A nanobody against an archaeal ferredoxin

The starting design was a nanobody (VHH) that sat against ferredoxin, a small iron-sulfur electron carrier, using all three CDR loops and part of its framework.

Target sequence: MADENQITQTVNEQSQQSSKKYKIEHDRPNCIGCAACAAVAPDFWTMHEDGKSDIVGCKTRDDEWEELDIEEKNYQVNKEAADSCPVNVIHITNKETGEKII

Starting nanobody: QVQLVESGGGLVQAGGSLRLSCAASRYIEDGDFMAWFRRAPGKEREFVAAIFWSDGSAYYADSVKGRFTISRDHAKNTVSLQMNSLRPEDTAVYYCAIFVVEELGSRIKADAYWGQGTRVTVSA

Modelled complex:
Amino acid sequence: MADENQITQTVNEQSQQSSKKYKIEHDRPNCIGCAACAAVAPDFWTMHEDGKSDIVGCKTRDDEWEELDIEEKNYQVNKEAADSCPVNVIHITNKETGEKII
Amino acid sequence: QVQLVESGGGLVQAGGSLRLSCAASRYIEDGDFMAWFRRAPGKEREFVAAIFWSDGSAYYADSVKGRFTISRDHAKNTVSLQMNSLRPEDTAVYYCAIFVVEELGSRIKADAYWGQGTRVTVSA
């Protein structure tokens, strides 16, 4: 019974990981701090004390770009955030096809 | 709370010009970022142009660079968009927006306020 709960939890985590169809990338070094992304998509974007925005829950790469995998249901709001960026530093890739959407 | 009111939309022939204006209901702060967006029929809203209120640094979508100019008027508390060399694909409802950042305790909060939009139609 304890093993069943552990197995179920592990399967659900792996399934949720595979359902993260899109990847967001943020070229943070070139962010100008306009706050549009954080205003449009406050669940995913927040303003940092240095005046630039961050992806909530992201992994930060060695080149200071940020990345986060998201589920399909969260694609549209992050697309709106990316479309609002005046310097085009927010990118979204379909992980299944490799298509660079923005 | 900020209320934004756009004006200056209308019908114009391709190659023509229009000037959009956006008036804010409160004094615009130096840290505020003001922008124009547009939505064409059946399309998603897209960025057009933006300006930092403090220093006038301006930014443009590639599709409008060289044709559109954003400017601000501190005395009138307005931002304007001069649209030259208009094309049929510029047909859209144009929205003014302001993005503000404020500290609420230890958190930094960003908010957006939108106008109702002004319609621009560019005929062939």
């Amino acid at each position: 019974m304890a093993d069943e709960n552990q197995i179920t939890q592990t399967v659900n985590e792996q399934s949720q990981q595979s359902s993260k169809k899109y990847k967001i990338e943020h070229d943070r070094p070139n962010c100008i701090g306009c706050a549009a992304c954080a205003a449009v998509a406050p669940d995913f974007w927040t303003m940092h004390e240095d005046g630039k925005s961050d992806i909530v829950g992201c992994k930060t790469r060695d080149d200071e770009w940020e990345e986060l995998d998201i589920e399909e249901k969260n694609y549209q709001v992050n697309k709106e955030a990316a479309d609002s960026c005046p310097v085009n530093v927010i990118h979204i890739t379909n992980k299944e096809t490799g298509e660079k959407i923005i | 709370q900020v209320q934004l009111v756009e004006s200056g939309g209308g019908l114009v022939q391709a190659g023509g010009s229009l000037r959009l204006s956006c008036a804010a209901s409160r004094y615009i702060e130096d840290g505020d970022f003001m922008a124009w967006f547009r939505r064409a029929p059946g399309k998603e809203r897209e960025f057009v142009a933006a300006i930092f209120w403090s220093d006038g640094s301006a930014y443009y979508a590639d599709s409008v660079k060289g044709r559109f100019t954003i400017s601000r008027d501190h005395a009138k508390n307005t931002v304007s968009l001069q649209m030259n060399s208009l094309r049929p694909e510029d047909t859209a409802v144009y929205y003014c927006a302001i993005f503000v950042v404020e500290e609420l305790g230890s958190r930094i909060k960003a908010d957006a306020y939108w106008g109702q939009g002004t319609r621009v139609t560019v005929s062939a």

All structures and changes in binding described here were predicted by computation, not observed in an experiment. Residues are numbered sequentially along each chain, not by an antibody scheme.

The binder's F33 (CDR1), F47 (framework), F52 and Y59 (both CDR2) gathered around a hydrophobic patch formed by target I32, C34, P86 and V87. In CDR3, F99 and A110 covered the target's helical alanines A36, A38 and A39, while I108 reached target M47 and E49. Framework F37 rested on target S84. Framework E44 formed a hydrogen bond with target Q76 and a salt bridge with target K79, but also lay near the like charge of target D83.

1. The replacement D111Y, in CDR3, was predicted to boost binding over the starting design. Aspartate and tyrosine both only grazed target A39, so no new contact explained the gain. Possibly a neutral ring was easier to accommodate beside a nonpolar helix surface than a carboxylate, which prefers to stay surrounded by water. This mutant became the incumbent, the best design so far and the basis for the next replacement.

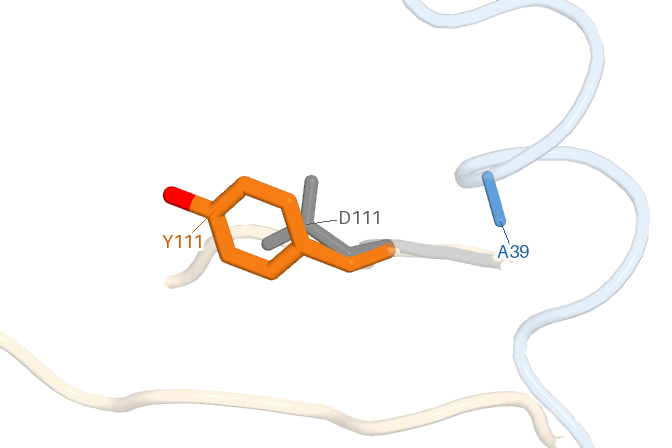
D111Y beside target A39, with the old side chain in gray, the new one in orange and the target in blue. Dashes in these pictures mark polar contacts in a single prediction; the discussion ignores those that don't recur across predictions.

2. V101K and Y111M, made together in CDR3, were predicted to boost binding. Where V101 had only brushed target A35, the longer lysine lay against it and donated a hydrogen bond to the backbone of target G33. Methionine at 111 stayed at the fringe of target A39, and binder I108 lost its contact with target E49. The lysine looked the likelier source of the gain, though this pair alone could not show it. Both replacements were carried forward.

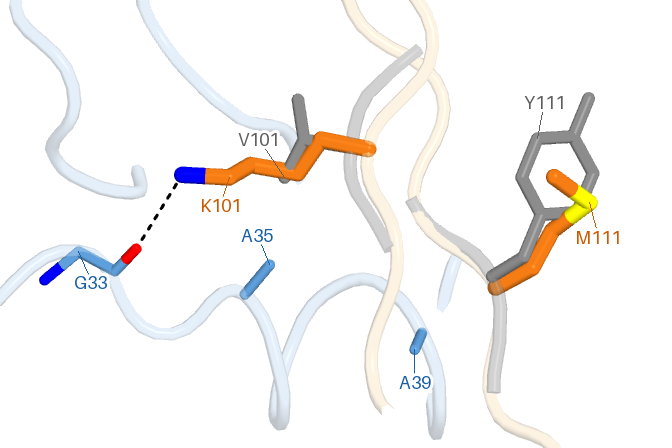
V101K and Y111M with target G33, A35 and A39.

3. Combining I108H with A112V, also in CDR3, was predicted to diminish binding greatly. Isoleucine had rested against target M47, a good nonpolar match, whereas the more polar histidine hardly reached it. Valine at 112 made fuller contact with target A39 than alanine had. The weakened methionine contact was a plausible cause, but the two effects were not separated. Neither replacement was kept.

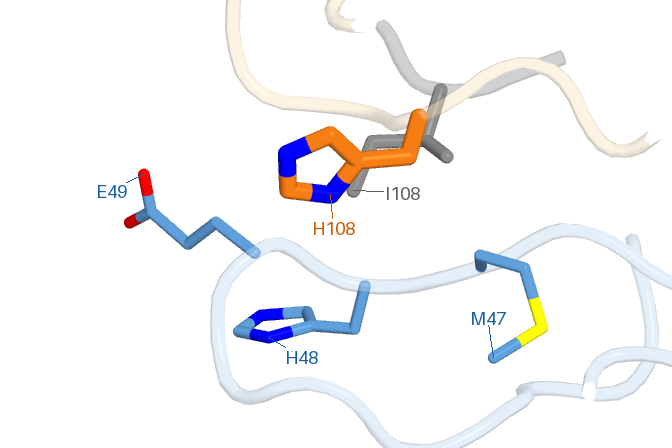
I108H with target M47, H48 and E49.

4. For the mutant carrying Y59M and A110F, binding was predicted to diminish sharply. In the incumbent, Y59 lay against target I32 and V87, and A110 fitted against target A38 and A39. The mutant could not be placed reliably on the target, so its contacts were unknown. Removing a ring from the hydrophobic patch, or forcing one into a space suited to a methyl group, could each have done harm. The incumbent stood.

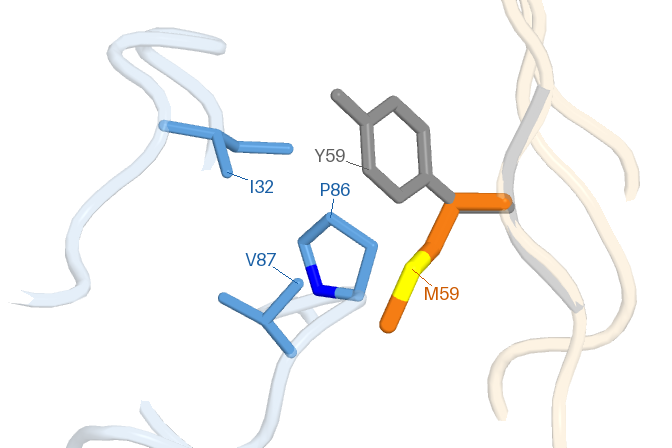
Y59M laid onto the earlier design's pose, with target I32, P86 and V87.

5. F99W, in CDR3, was predicted to diminish binding by a wide margin. Phenylalanine had covered target A36 and A39, and no dependable binding arrangement emerged with tryptophan. Since both are aromatic, the larger ring system may simply have been too bulky to sit against the helix. F99 was retained.

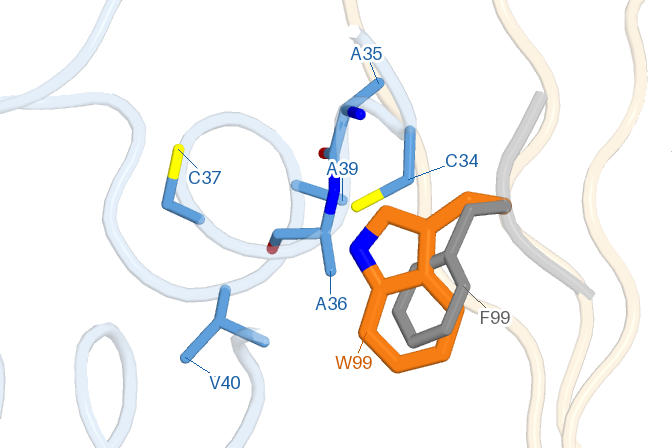
F99W laid onto the earlier design's pose, with target residues including A35, A36, A39 and V40.

6. The single replacement M111I was predicted to diminish binding. Both side chains made only glancing contact with target A39, which left the difference unexplained. Isoleucine branches close to the backbone and may have suited this part of CDR3 less well than flexible methionine. The incumbent was unchanged.

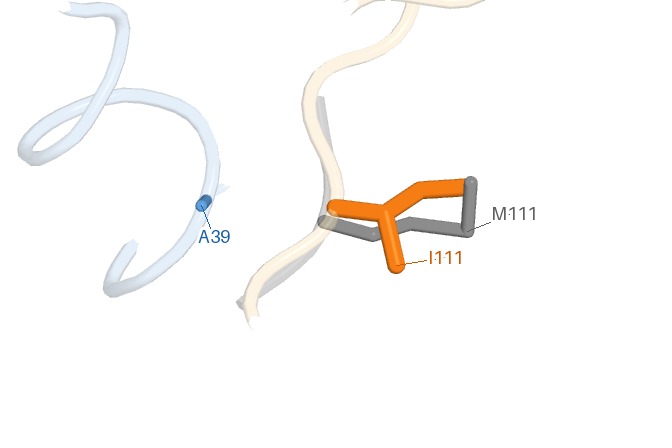
M111I beside target A39.

7. M111Y, which returned tyrosine to this position, was predicted to boost binding. Contact with target A39 remained marginal and gave no clear reason for the preference. The comparison did clarify mutant 2, however. The present design differed from mutant 1 only by V101K and ranked above it, so the lysine was beneficial in its own right. The design with K101 and Y111 became the incumbent.

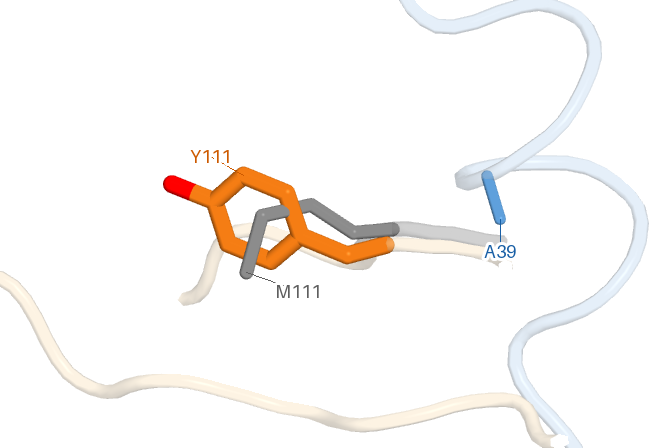
M111Y beside target A39.

8. With Y59L, in CDR2, binding was predicted to diminish greatly. Tyrosine had spanned target I32, P86 and V87, but leucine no longer reached I32. Binder F52 also lost its contact with target C34, and a new hydrogen bond from binder R45 to target S84 did not compensate. The site apparently needed the length and flat face of the ring as well as hydrophobicity. Y59 stayed.

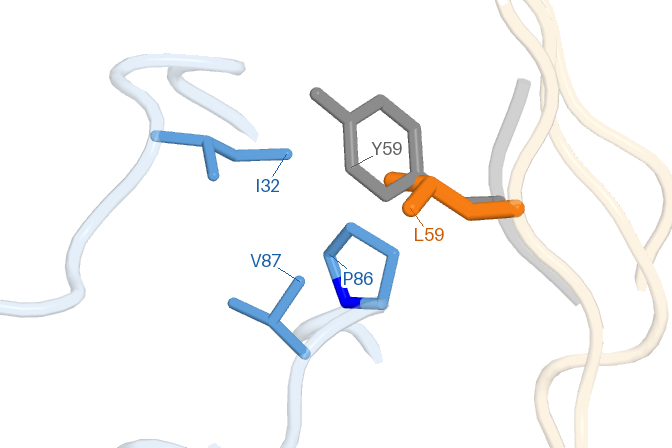
Y59L with target I32, P86 and V87.

9. A112G was predicted to leave binding essentially unchanged. Alanine had only skimmed target A39, and glycine did the same. The methyl group therefore seemed to contribute little, and any added backbone flexibility seemed to cost little. With no gain, the incumbent kept its alanine.

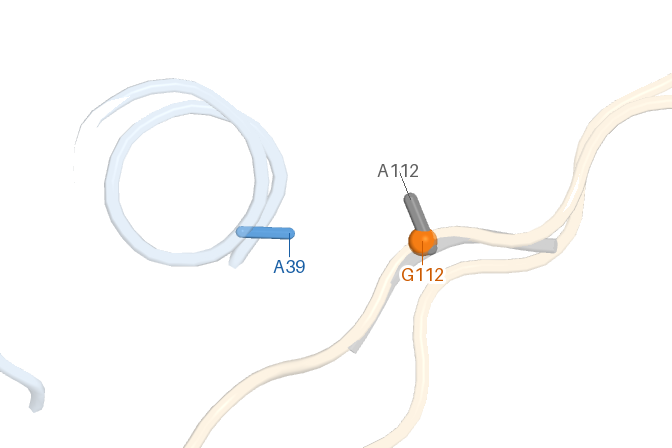
A112G beside target A39.

10. Together, F33Y and Y111A were predicted to diminish binding severely. Binder F33 had nestled among target I32, C34 and P86; tyrosine kept C34 and P86 but lost I32. Its hydroxyl may have fitted poorly in this nonpolar site. Alanine at 111 remained at the edge of target A39 but displaced a tyrosine already shown to be favored, so either replacement could have contributed. Both were dropped.

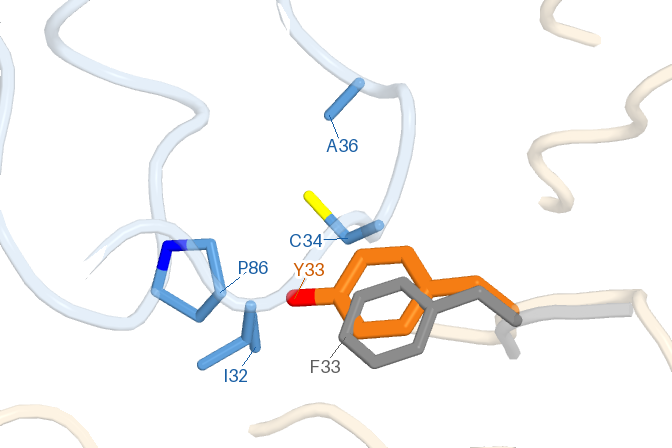
F33Y with target I32, C34, A36 and P86.

11. The replacement F99R was predicted to diminish binding greatly. Arginine gave up the phenylalanine's contacts with target A36 and A39, lying instead along target A35 and hydrogen bonding to the backbone of target G33. The whole binder shifted. Its F33 traded target P86 for G33, its F37 traded target S84 for A39, its F47 met target A36, and its E44 moved away from target D83. Even with a new hydrogen bond and a repulsion relieved, a charged side chain appeared a poor substitute for a ring over the alanines. The incumbent remained.

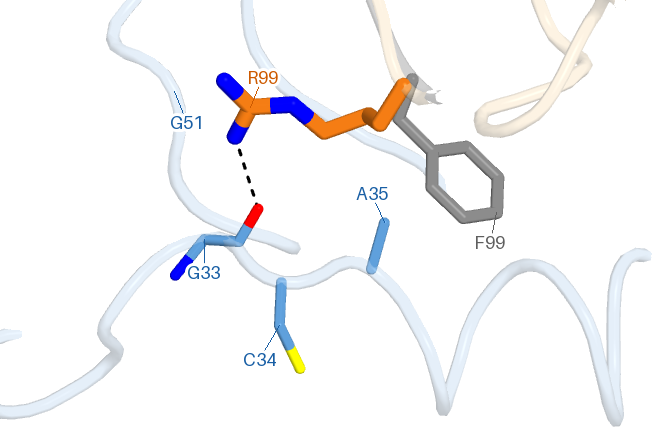
F99R with the old binder laid onto the new pose, showing target G33, C34, A35 and G51.

12. Binding was predicted to diminish steeply with F33H, in CDR1. Histidine stayed against target C34 and formed a hydrogen bond to its backbone, but lost target I32 and P86. The smaller, more polar ring presumably left too much of the hydrophobic patch uncovered for a hydrogen bond to make up the difference. Because this replacement was made alone, it showed directly how sensitive the position was. F33 was kept.

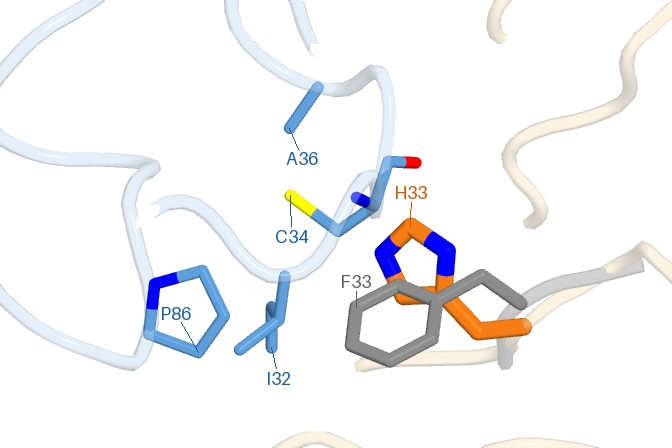
F33H with target I32, C34, A36 and P86.

13. The pair F52S and A112Q was predicted to diminish binding. F52 had leaned on target I32 and C34, whereas the small, polar serine found no lasting contact. Glutamine at 112 hydrogen bonded to the backbone of target A39 and lay against A39 and V40. Elsewhere, binder A50 gained contact with target P86 as binder F33 lost it, and binder F99 lost target A39. The missing aromatic contacts may have outweighed the additions, but neither replacement was tested alone. Neither was carried forward.

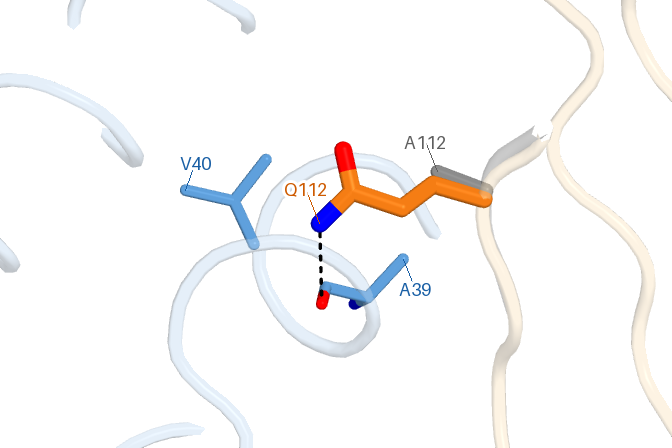
A112Q with target A39 and V40.

14. For S106A, in CDR3, predicted binding stayed about the same. Serine had only a faint contact with target E49, and alanine had no consistent contact with the target. The hydroxyl thus appeared dispensable at this edge of the interface. The incumbent was retained.

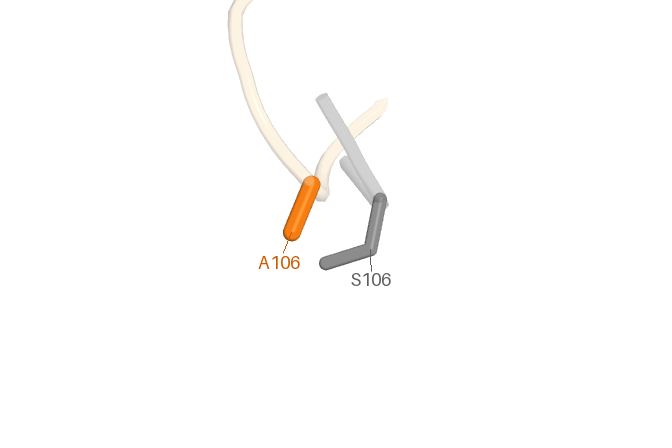
S106A, with no target residue near enough to be drawn.

15. Y59L combined with Y111N was predicted to diminish binding greatly. As in mutant 8, leucine held target P86 and V87 but missed I32, and binder F52 parted from target C34. Asparagine at 111 merely brushed target A39, as tyrosine had. Y59L alone had already produced a large loss, so the share due to asparagine could not be judged. The mutant was set aside.

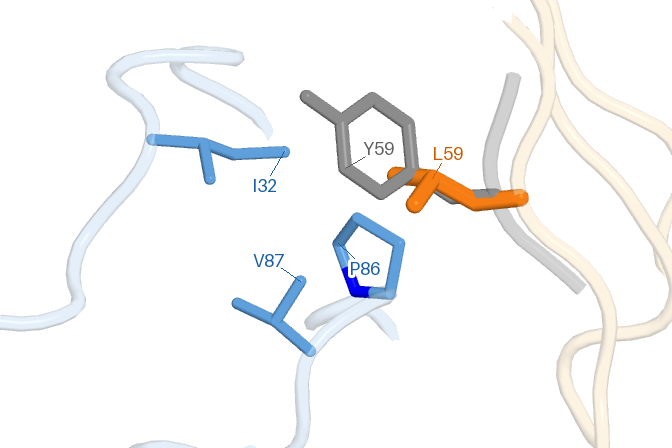
Y59L with target I32, P86 and V87.

16. Y111D, which restored the starting residue, was predicted to diminish binding. Contact with target A39 was again minimal on both sides of the change and did not explain it. The result mirrored mutant 1: tyrosine was preferred to aspartate whether binder position 101 held valine or lysine. Y111 was kept.

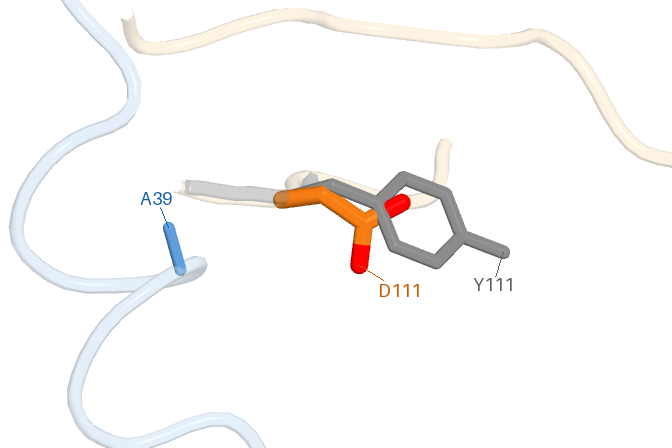
Y111D beside target A39.

The best design overall was mutant 7, which differed from the start by V101K and D111Y. It was predicted to bind far better than the starting design, and its interface was modelled with confidence.

Final nanobody: QVQLVESGGGLVQAGGSLRLSCAASRYIEDGDFMAWFRRAPGKEREFVAAIFWSDGSAYYADSVKGRFTISRDHAKNTVSLQMNSLRPEDTAVYYCAIFVKEELGSRIKAYAYWGQGTRVTVSA

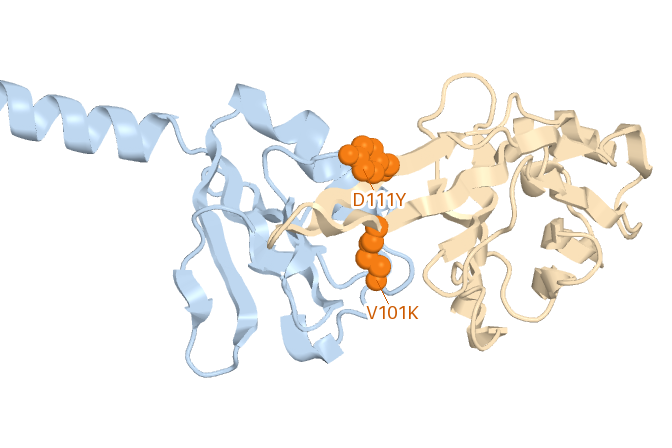
The final complex, with the target in pale blue, the binder in pale orange and the changed side chains, K101 and Y111, as orange spheres.

For this target, the predictions favored aromatic cover over the hydrophobic patch of I32, C34, P86 and V87. The clearest cases were the binder's phenylalanine at 33 and tyrosine at 59, with weaker evidence for phenylalanine at 52. Over the target's helical alanines, they favored phenylalanine at binder position 99. Keeping a small A110 against that helix and a nonpolar I108 against target M47 also looked prudent, although each was changed only as part of a pair. The framework contacts were not varied.

Around this core, the predictions favored lysine at binder position 101, where it reached the backbone of target G33, and tyrosine at 111 over methionine, isoleucine or aspartate, despite its slight contact. Binder positions 106 and 112 tolerated smaller side chains without benefit. The predictions disfavored extra bulk or charge at 99, a polar ring at 33 and a shorter aliphatic side chain at 59. Wherever a new hydrogen bond came at the expense of contacts made by the aromatic core, predicted binding diminished.